Researcher: The target is a HEPN domain-containing protein from Sulfolobaceae.

Target sequence: MSGNRVRLLKKRALRFLDEAKRDLNEGYYDIGAFHVEQALQLYVKAVIFELFGKEYEGHGIRELISYLSKLLKENAYEDLAKKINELIAEYRQQLIAIEDAYIDSRYESIEYESEDLKPLIEVTEIIVKFLEEVVKIVKLG

Starting minibinder sequence: QESSAEEEEGIAELTELIAELEEAKRTGEFTKEARMKVLDMLIKKPQHYTSPEQKALMAEVERLADELNELEQ

Here is the predicted structure of the unmutated complex.
Amino acid sequence: MSGNRVRLLKKRALRFLDEAKRDLNEGYYDIGAFHVEQALQLYVKAVIFELFGKEYEGHGIRELISYLSKLLKENAYEDLAKKINELIAEYRQQLIAIEDAYIDSRYESIEYESEDLKPLIEVTEIIVKFLEEVVKIVKLG
Amino acid sequence: QESSAEEEEGIAELTELIAELEEAKRTGEFTKEARMKVLDMLIKKPQHYTSPEQKALMAEVERLADELNELEQ
């Protein structure tokens, strides 16, 4: 795959994450949660394509991250696959909330609070950093 | 959230990781073993490293890892 496409996808993902941070500061918590979901989905897809040249068309953030774990295991990076599985388990509640935010932002009348959005931004920042290191390990090691 | 003994253990873990990353800067080698420790920190971060001192140490780990990654290009 062209490095330009991967770079553009990651740039768009990080722009969504920046938008979610602005939404938090401006009180747009439901829209911010939607932007978090978009950021994380796009970033993980970019990493899958960068490392393996594959596109995943399934639903759900955890399904997407689990697919990355499966690909890592199949390609002799079982130690990284185990770390990704630990990540999913540790942040399961926040990942479910991120998945729900996409649906909730379109069909729910219930308003989100800052306490709903802050942890989702935080987990997404953690996962982006985590995946940066995973890419370094695979590409450099 | 965490006990005093767990907080002290977390501080020690992060301090040792910082020393490892500072050594990596001197040698020019950001090893897989060191990177795996950074991954472990990120997995634990919001549930384990909750004190202000731990958060400052985590931020320093992240800063050092970013510097090392920039050097590798």

Modeller: Every structure and every effect on binding here is computed, a judgement from how a structure prediction model rates the interface, with nothing measured.

Researcher: The first design combines K32R and E72I. The binder's K32, on helix 2, forms a salt bridge with the target's D79 and rests against its I137. E72, on helix 3, only grazes the target's K136. What happens?

Modeller: Predicted affinity is about unchanged, so the starting design remains the incumbent. R32 keeps the salt bridge but leaves I137, and I72 finds no steady partner. The pair probably just preserves the existing charge pairing.

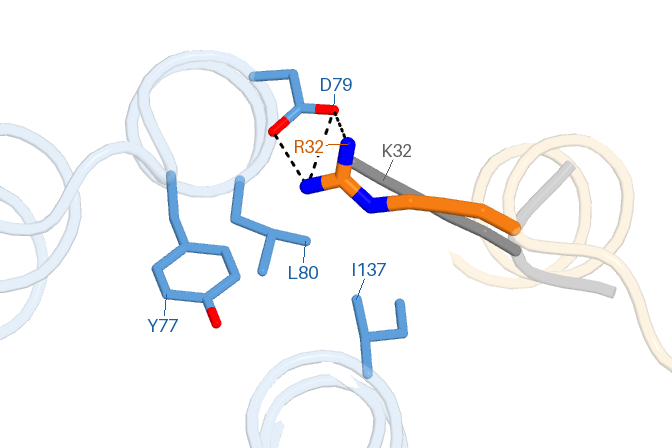
K32R beside target Y77, D79, L80 and I137, with the old side chain gray, the new one orange and target residues blue. Only one of the repeated predictions is pictured each time, with dashes for its possible hydrogen bonds; only those that persist from model to model count as bonds in the text.

Researcher: What about L42V? On binder helix 2, L42 lies against target I126, K129 and F130, and its backbone hydrogen-bonds to Y91.

Modeller: That swap is expected to reduce affinity sharply, and it is dropped. V42 still meets K129 and F130 but loses I126 and the bond to Y91. A shorter, beta-branched side chain may seat the helix poorly here.

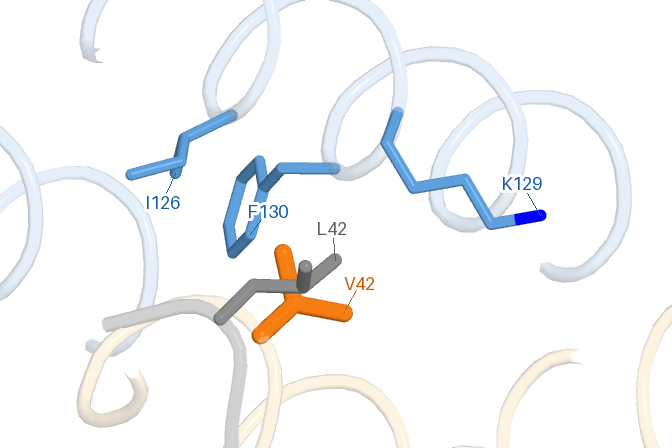
L42V with target I126, K129 and F130.

Researcher: And M36K? The binder's M36, also on helix 2, sits against target D79, K83 and I137.

Modeller: Predicted affinity barely moves, and the incumbent stays. K36 keeps K83 and I137 and forms a salt bridge with D79, but the binder's K32 loses its own bridge there. One lysine seems simply to take over from the other.

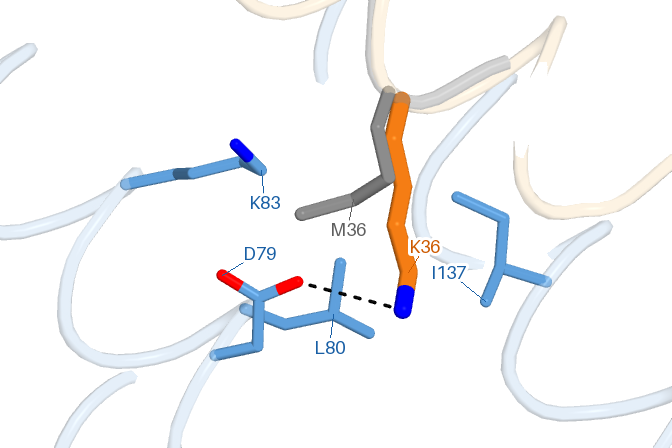
M36K with target D79, L80, K83 and I137.

Researcher: Suppose K32R comes with Q47K. Binder K32 contacts target D79 and I137, while Q47, on helix 2, only brushes target E90 and Y91.

Modeller: Predicted affinity is higher, and both swaps enter the new incumbent. R32 holds D79 and I137, while K47 lies against E90 and forms a salt bridge with it. That added charge pairing is a plausible reason, though neither swap appears alone.

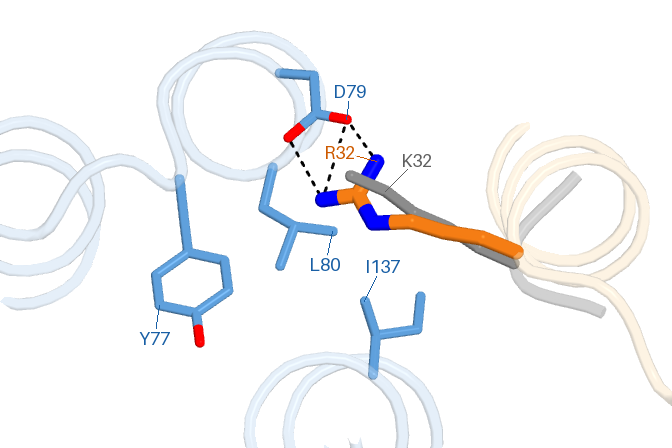
K32R with target Y77, D79, L80 and I137.

Researcher: What does R32M do? The binder's R32 has that salt bridge to target D79 and leans on I137.

Modeller: It is expected to leave affinity much as it is, so R32 stays. M32 retains I137 without the bridge, and binder R35 loses its bridge to target E133. Nonpolar contact may be an adequate substitute at position 32.

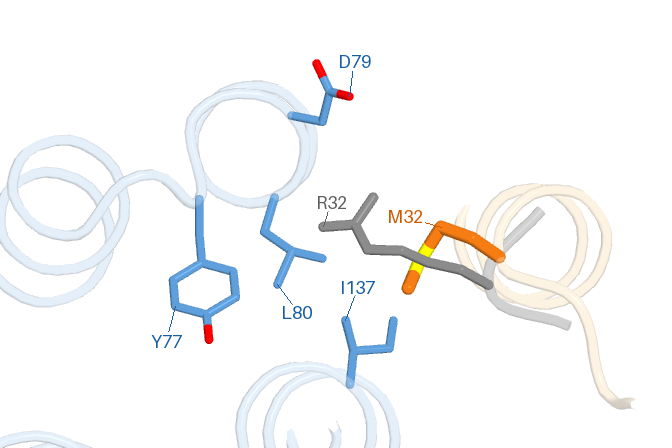
R32M with target Y77, D79, L80 and I137.

Researcher: How about L39Y? Binder L39, in the middle of helix 2, nestles against target F130, E133 and V134.

Modeller: Predicted affinity is far lower, and the swap is discarded. The binder can't be placed reliably, so there are no new contacts to read. Tyrosine's bulky ring and hydroxyl may not fit a spot that suits leucine.

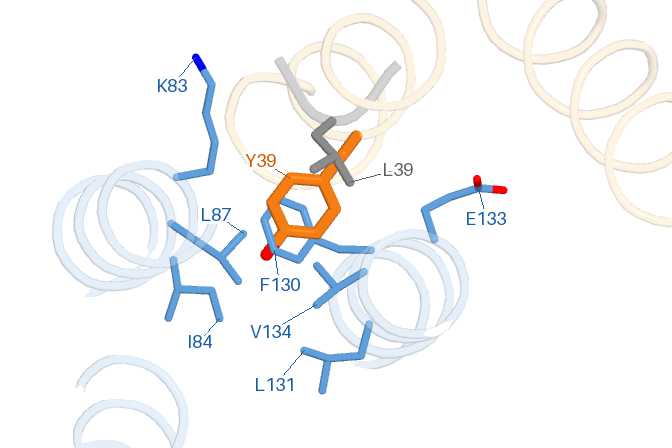
L39Y laid onto the incumbent's pose, with target K83, L87, F130, E133 and V134.

Researcher: Take L42Q with E72Q. In the incumbent, binder L42 touches target K129 and F130 and bonds to Y91 through its backbone. E72 skims target L140.

Modeller: Together they are expected to reduce affinity, so neither is kept. Q72 still only skims L140. Q42 keeps K129 and F130 but, like valine, loses the Y91 bond. That casts suspicion on position 42, although the pairing leaves the cause uncertain.

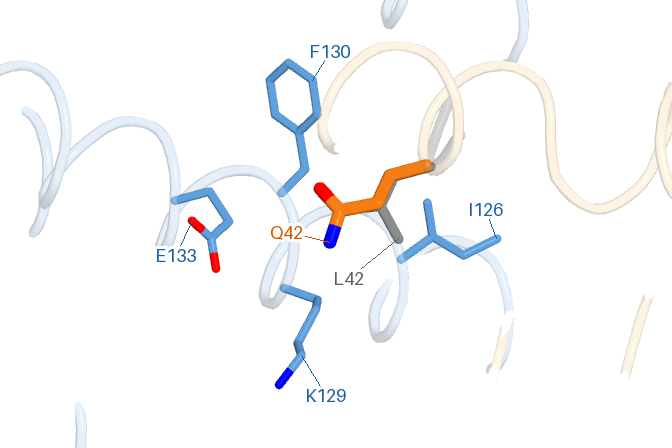
L42Q with target I126, K129, F130 and E133.

Researcher: What if binder R32, which pairs with target D79 and touches I137, is swapped by R32Q?

Modeller: Predicted affinity is lower, and arginine stays. Q32 has no lasting contact with the target. Neutral and polar, it apparently offers neither arginine's charge nor methionine's greasy surface.

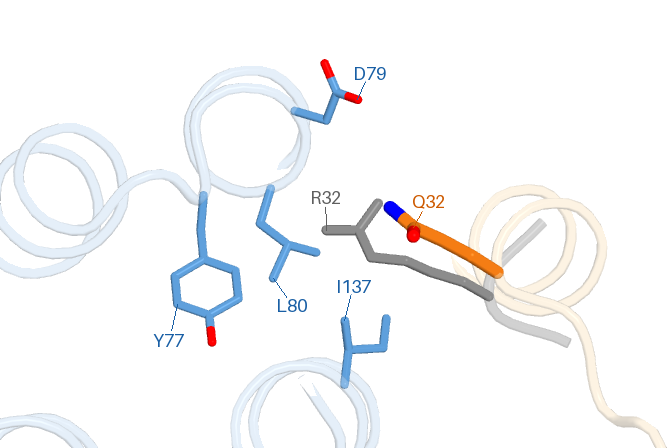
R32Q with target Y77, D79, L80 and I137.

Researcher: And P46L? The binder's P46, on helix 2, rests on target Y91 and I126.

Modeller: This is expected to enhance affinity, and it joins the incumbent. L46 lies against Y91 and E122, no longer I126, and its backbone gains a hydrogen bond to Y91. Removing proline's ring may let the backbone settle into that bond while leucine covers the aromatic surface.

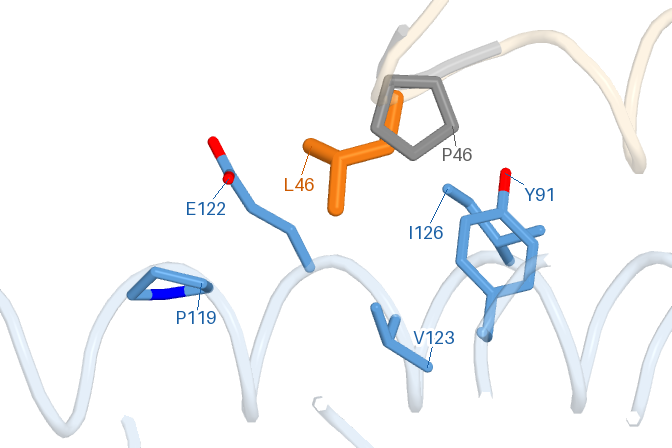
P46L with target Y91, P119, E122, V123 and I126.

Researcher: How does R32I fare? Binder R32 still bridges to target D79 and contacts I137.

Modeller: There is little difference in predicted affinity, and the incumbent stands. I32 only grazes I137 and L140, while binder R35 gains contact with L140. That shift might compensate, but the contacts don't clearly explain why isoleucine is tolerated when glutamine isn't.

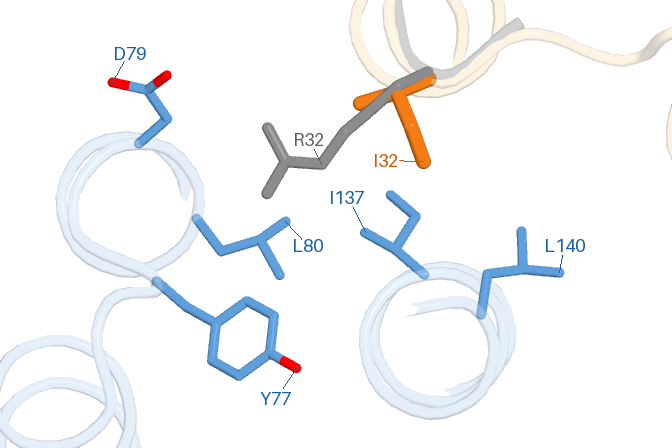
R32I with target Y77, D79, L80, I137 and L140.

Researcher: Consider M36I with I43R. Binder M36 now touches target D79, L80 and K83. I43, on helix 2, sits among target K83, E86, L87, E90 and F130, with a backbone hydrogen bond to Y91.

Modeller: A large drop in affinity is predicted, and both are set aside. No dependable bound arrangement emerges. Forcing a long, charged arginine against L87 and F130 could be costly, but M36I may contribute too.

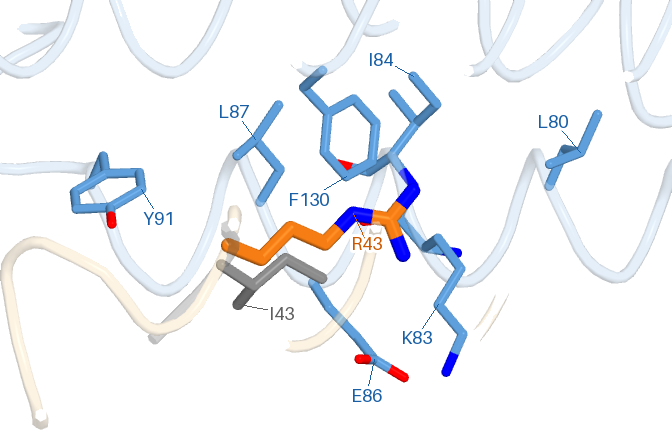
I43R laid onto the incumbent's pose, with target K83, E86, L87, Y91 and F130.

Researcher: What about K45L and K47S, both on binder helix 2? K45 lies against target I126, and in this incumbent K47 hydrogen-bonds to the backbone of target E90.

Modeller: The pair is expected to reduce affinity, so both lysines remain. L45 still meets I126, and S47 hydrogen-bonds to E90, so the contacts explain little. Losing positive charge near an acidic stretch of the target is one possibility.

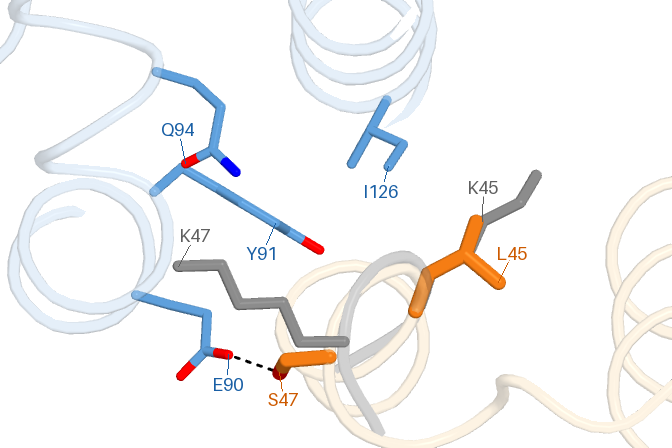
K45L and K47S with target E90, Y91, Q94 and I126.

Researcher: Now R32H with E62Y. Binder R32 engages target D79 and I137, and E62, on helix 3, hardly reaches target K129.

Modeller: Predicted affinity is lower, and neither carries forward. Y62 rests on K129, but H32 only brushes D79 and I137. Binder L39 also loses target V134, and K47 loses its E90 bond. Histidine may be too short and weakly charged to replace arginine, though either swap could be responsible.

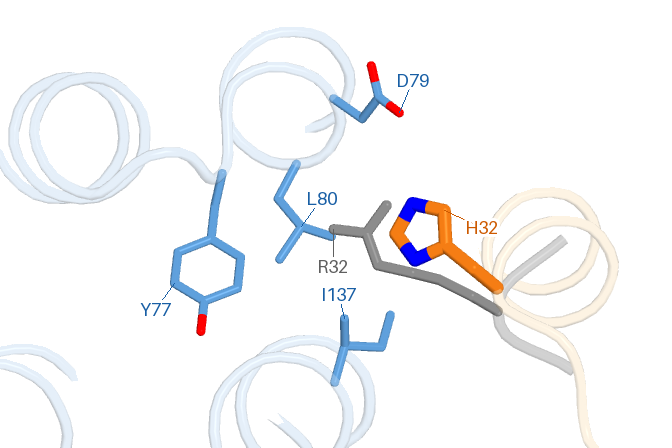
R32H with target Y77, D79, L80 and I137.

Researcher: What does R32L make of the binder arginine's contacts with target D79 and I137?

Modeller: Affinity is predicted to hold roughly level, so the incumbent is unchanged. L32 gives up the salt bridge and keeps I137. As with methionine and isoleucine, an aliphatic side chain seems able to stand in for the charge.

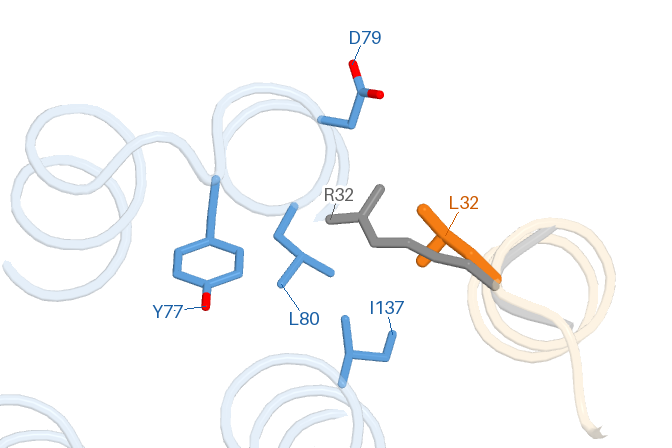
R32L with target Y77, D79, L80 and I137.

Researcher: And I43D with N69A? Binder I43 contacts target K83, E86, L87, E90 and F130, plus Y91 through its backbone. N69, on helix 3, hydrogen-bonds to target E133 and touches K136.

Modeller: They are expected to reduce affinity greatly, and both are dropped. D43 keeps the Y91 bond, but its side chain meets only E86, a like charge. A69 keeps K136 and loses E133, and binder L46 loses its bond to Y91. Repulsion and lost nonpolar packing at 43 are likely causes, with N69A's share unknown.

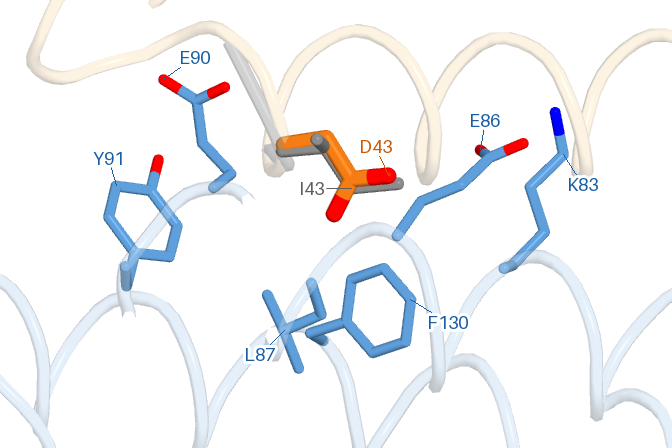
I43D with target K83, E86, L87, E90, Y91 and F130.

Researcher: What happens with L39S, where the binder's leucine sits against target F130, E133 and V134?

Modeller: Predicted affinity is much lower, and L39 stays. As with tyrosine, the binder's placement becomes uncertain. Small, polar serine probably leaves F130 and V134 uncovered, so the site appears to need both the right size and nonpolar character.

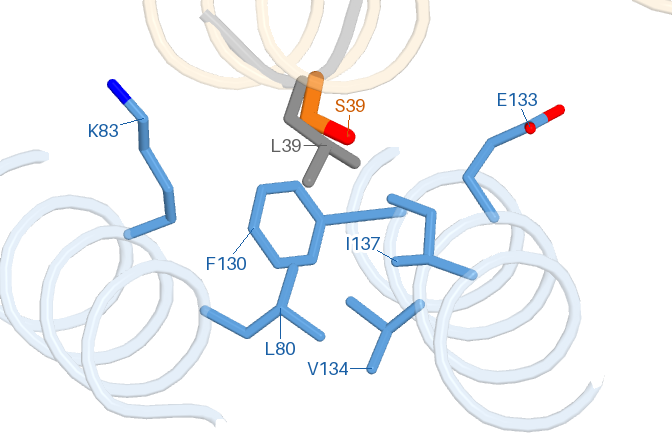
L39S laid onto the incumbent's pose, with target K83, F130, E133, V134 and I137.

Researcher: How about L46R with D66S? Binder L46 touches target Y91 and E122, with a backbone bond to Y91. D66, on helix 3, forms a salt bridge with target K129 but sits near the like-charged E133.

Modeller: Predicted affinity is about the same, and the incumbent holds. R46 lies against Y91 and I126 and bridges to E122, without the backbone bond. S66 has no steady contact, shedding both attraction and repulsion. Gains and losses may cancel.

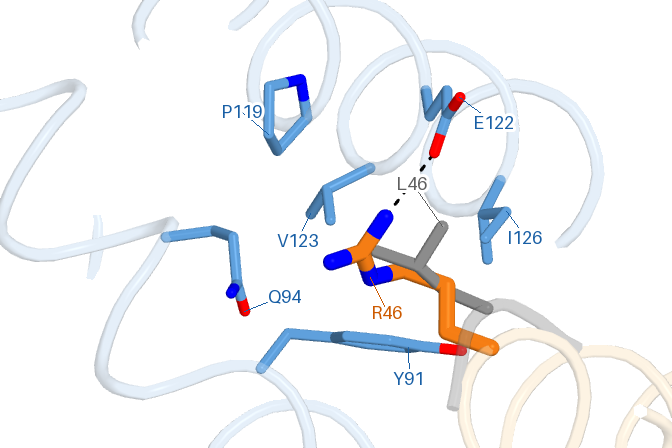
L46R with target Y91, Q94, P119, E122, V123 and I126.

Researcher: Which design is best overall?

Modeller: The one carrying K32R, P46L and Q47K, with a confidently modelled interface and predicted affinity far higher than the start's.

Final sequence: QESSAEEEEGIAELTELIAELEEAKRTGEFTREARMKVLDMLIKKLKHYTSPEQKALMAEVERLADELNELEQ

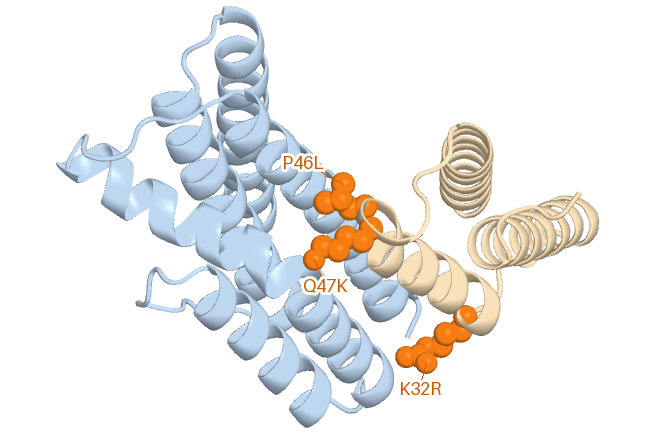
The final complex, with the target pale blue, the binder pale orange and side chains that differ from the start as orange spheres.

Researcher: So what does this target want from a binder?

Modeller: The predictions favor a nonpolar core on binder helix 2, with L39, L42 and I43 covering the target's F130 and, between them, L87 and V134. They disfavor tyrosine or serine at 39 and valine at 42. Glutamine at 42 and charges at 43 also look unfavorable, though they appear only alongside other swaps.

Beside target Y91, they favor leucine over proline at binder position 46, with arginine a possible alternative, and they lean toward lysine at 47, near target E90. Position 32, by target D79 and I137, accepts a long positive or an aliphatic side chain, while glutamine and perhaps histidine are best avoided. Position 36 accepts methionine or lysine. Helix 3 adds polar contacts to target K129 and E133, whose separate value remains unresolved.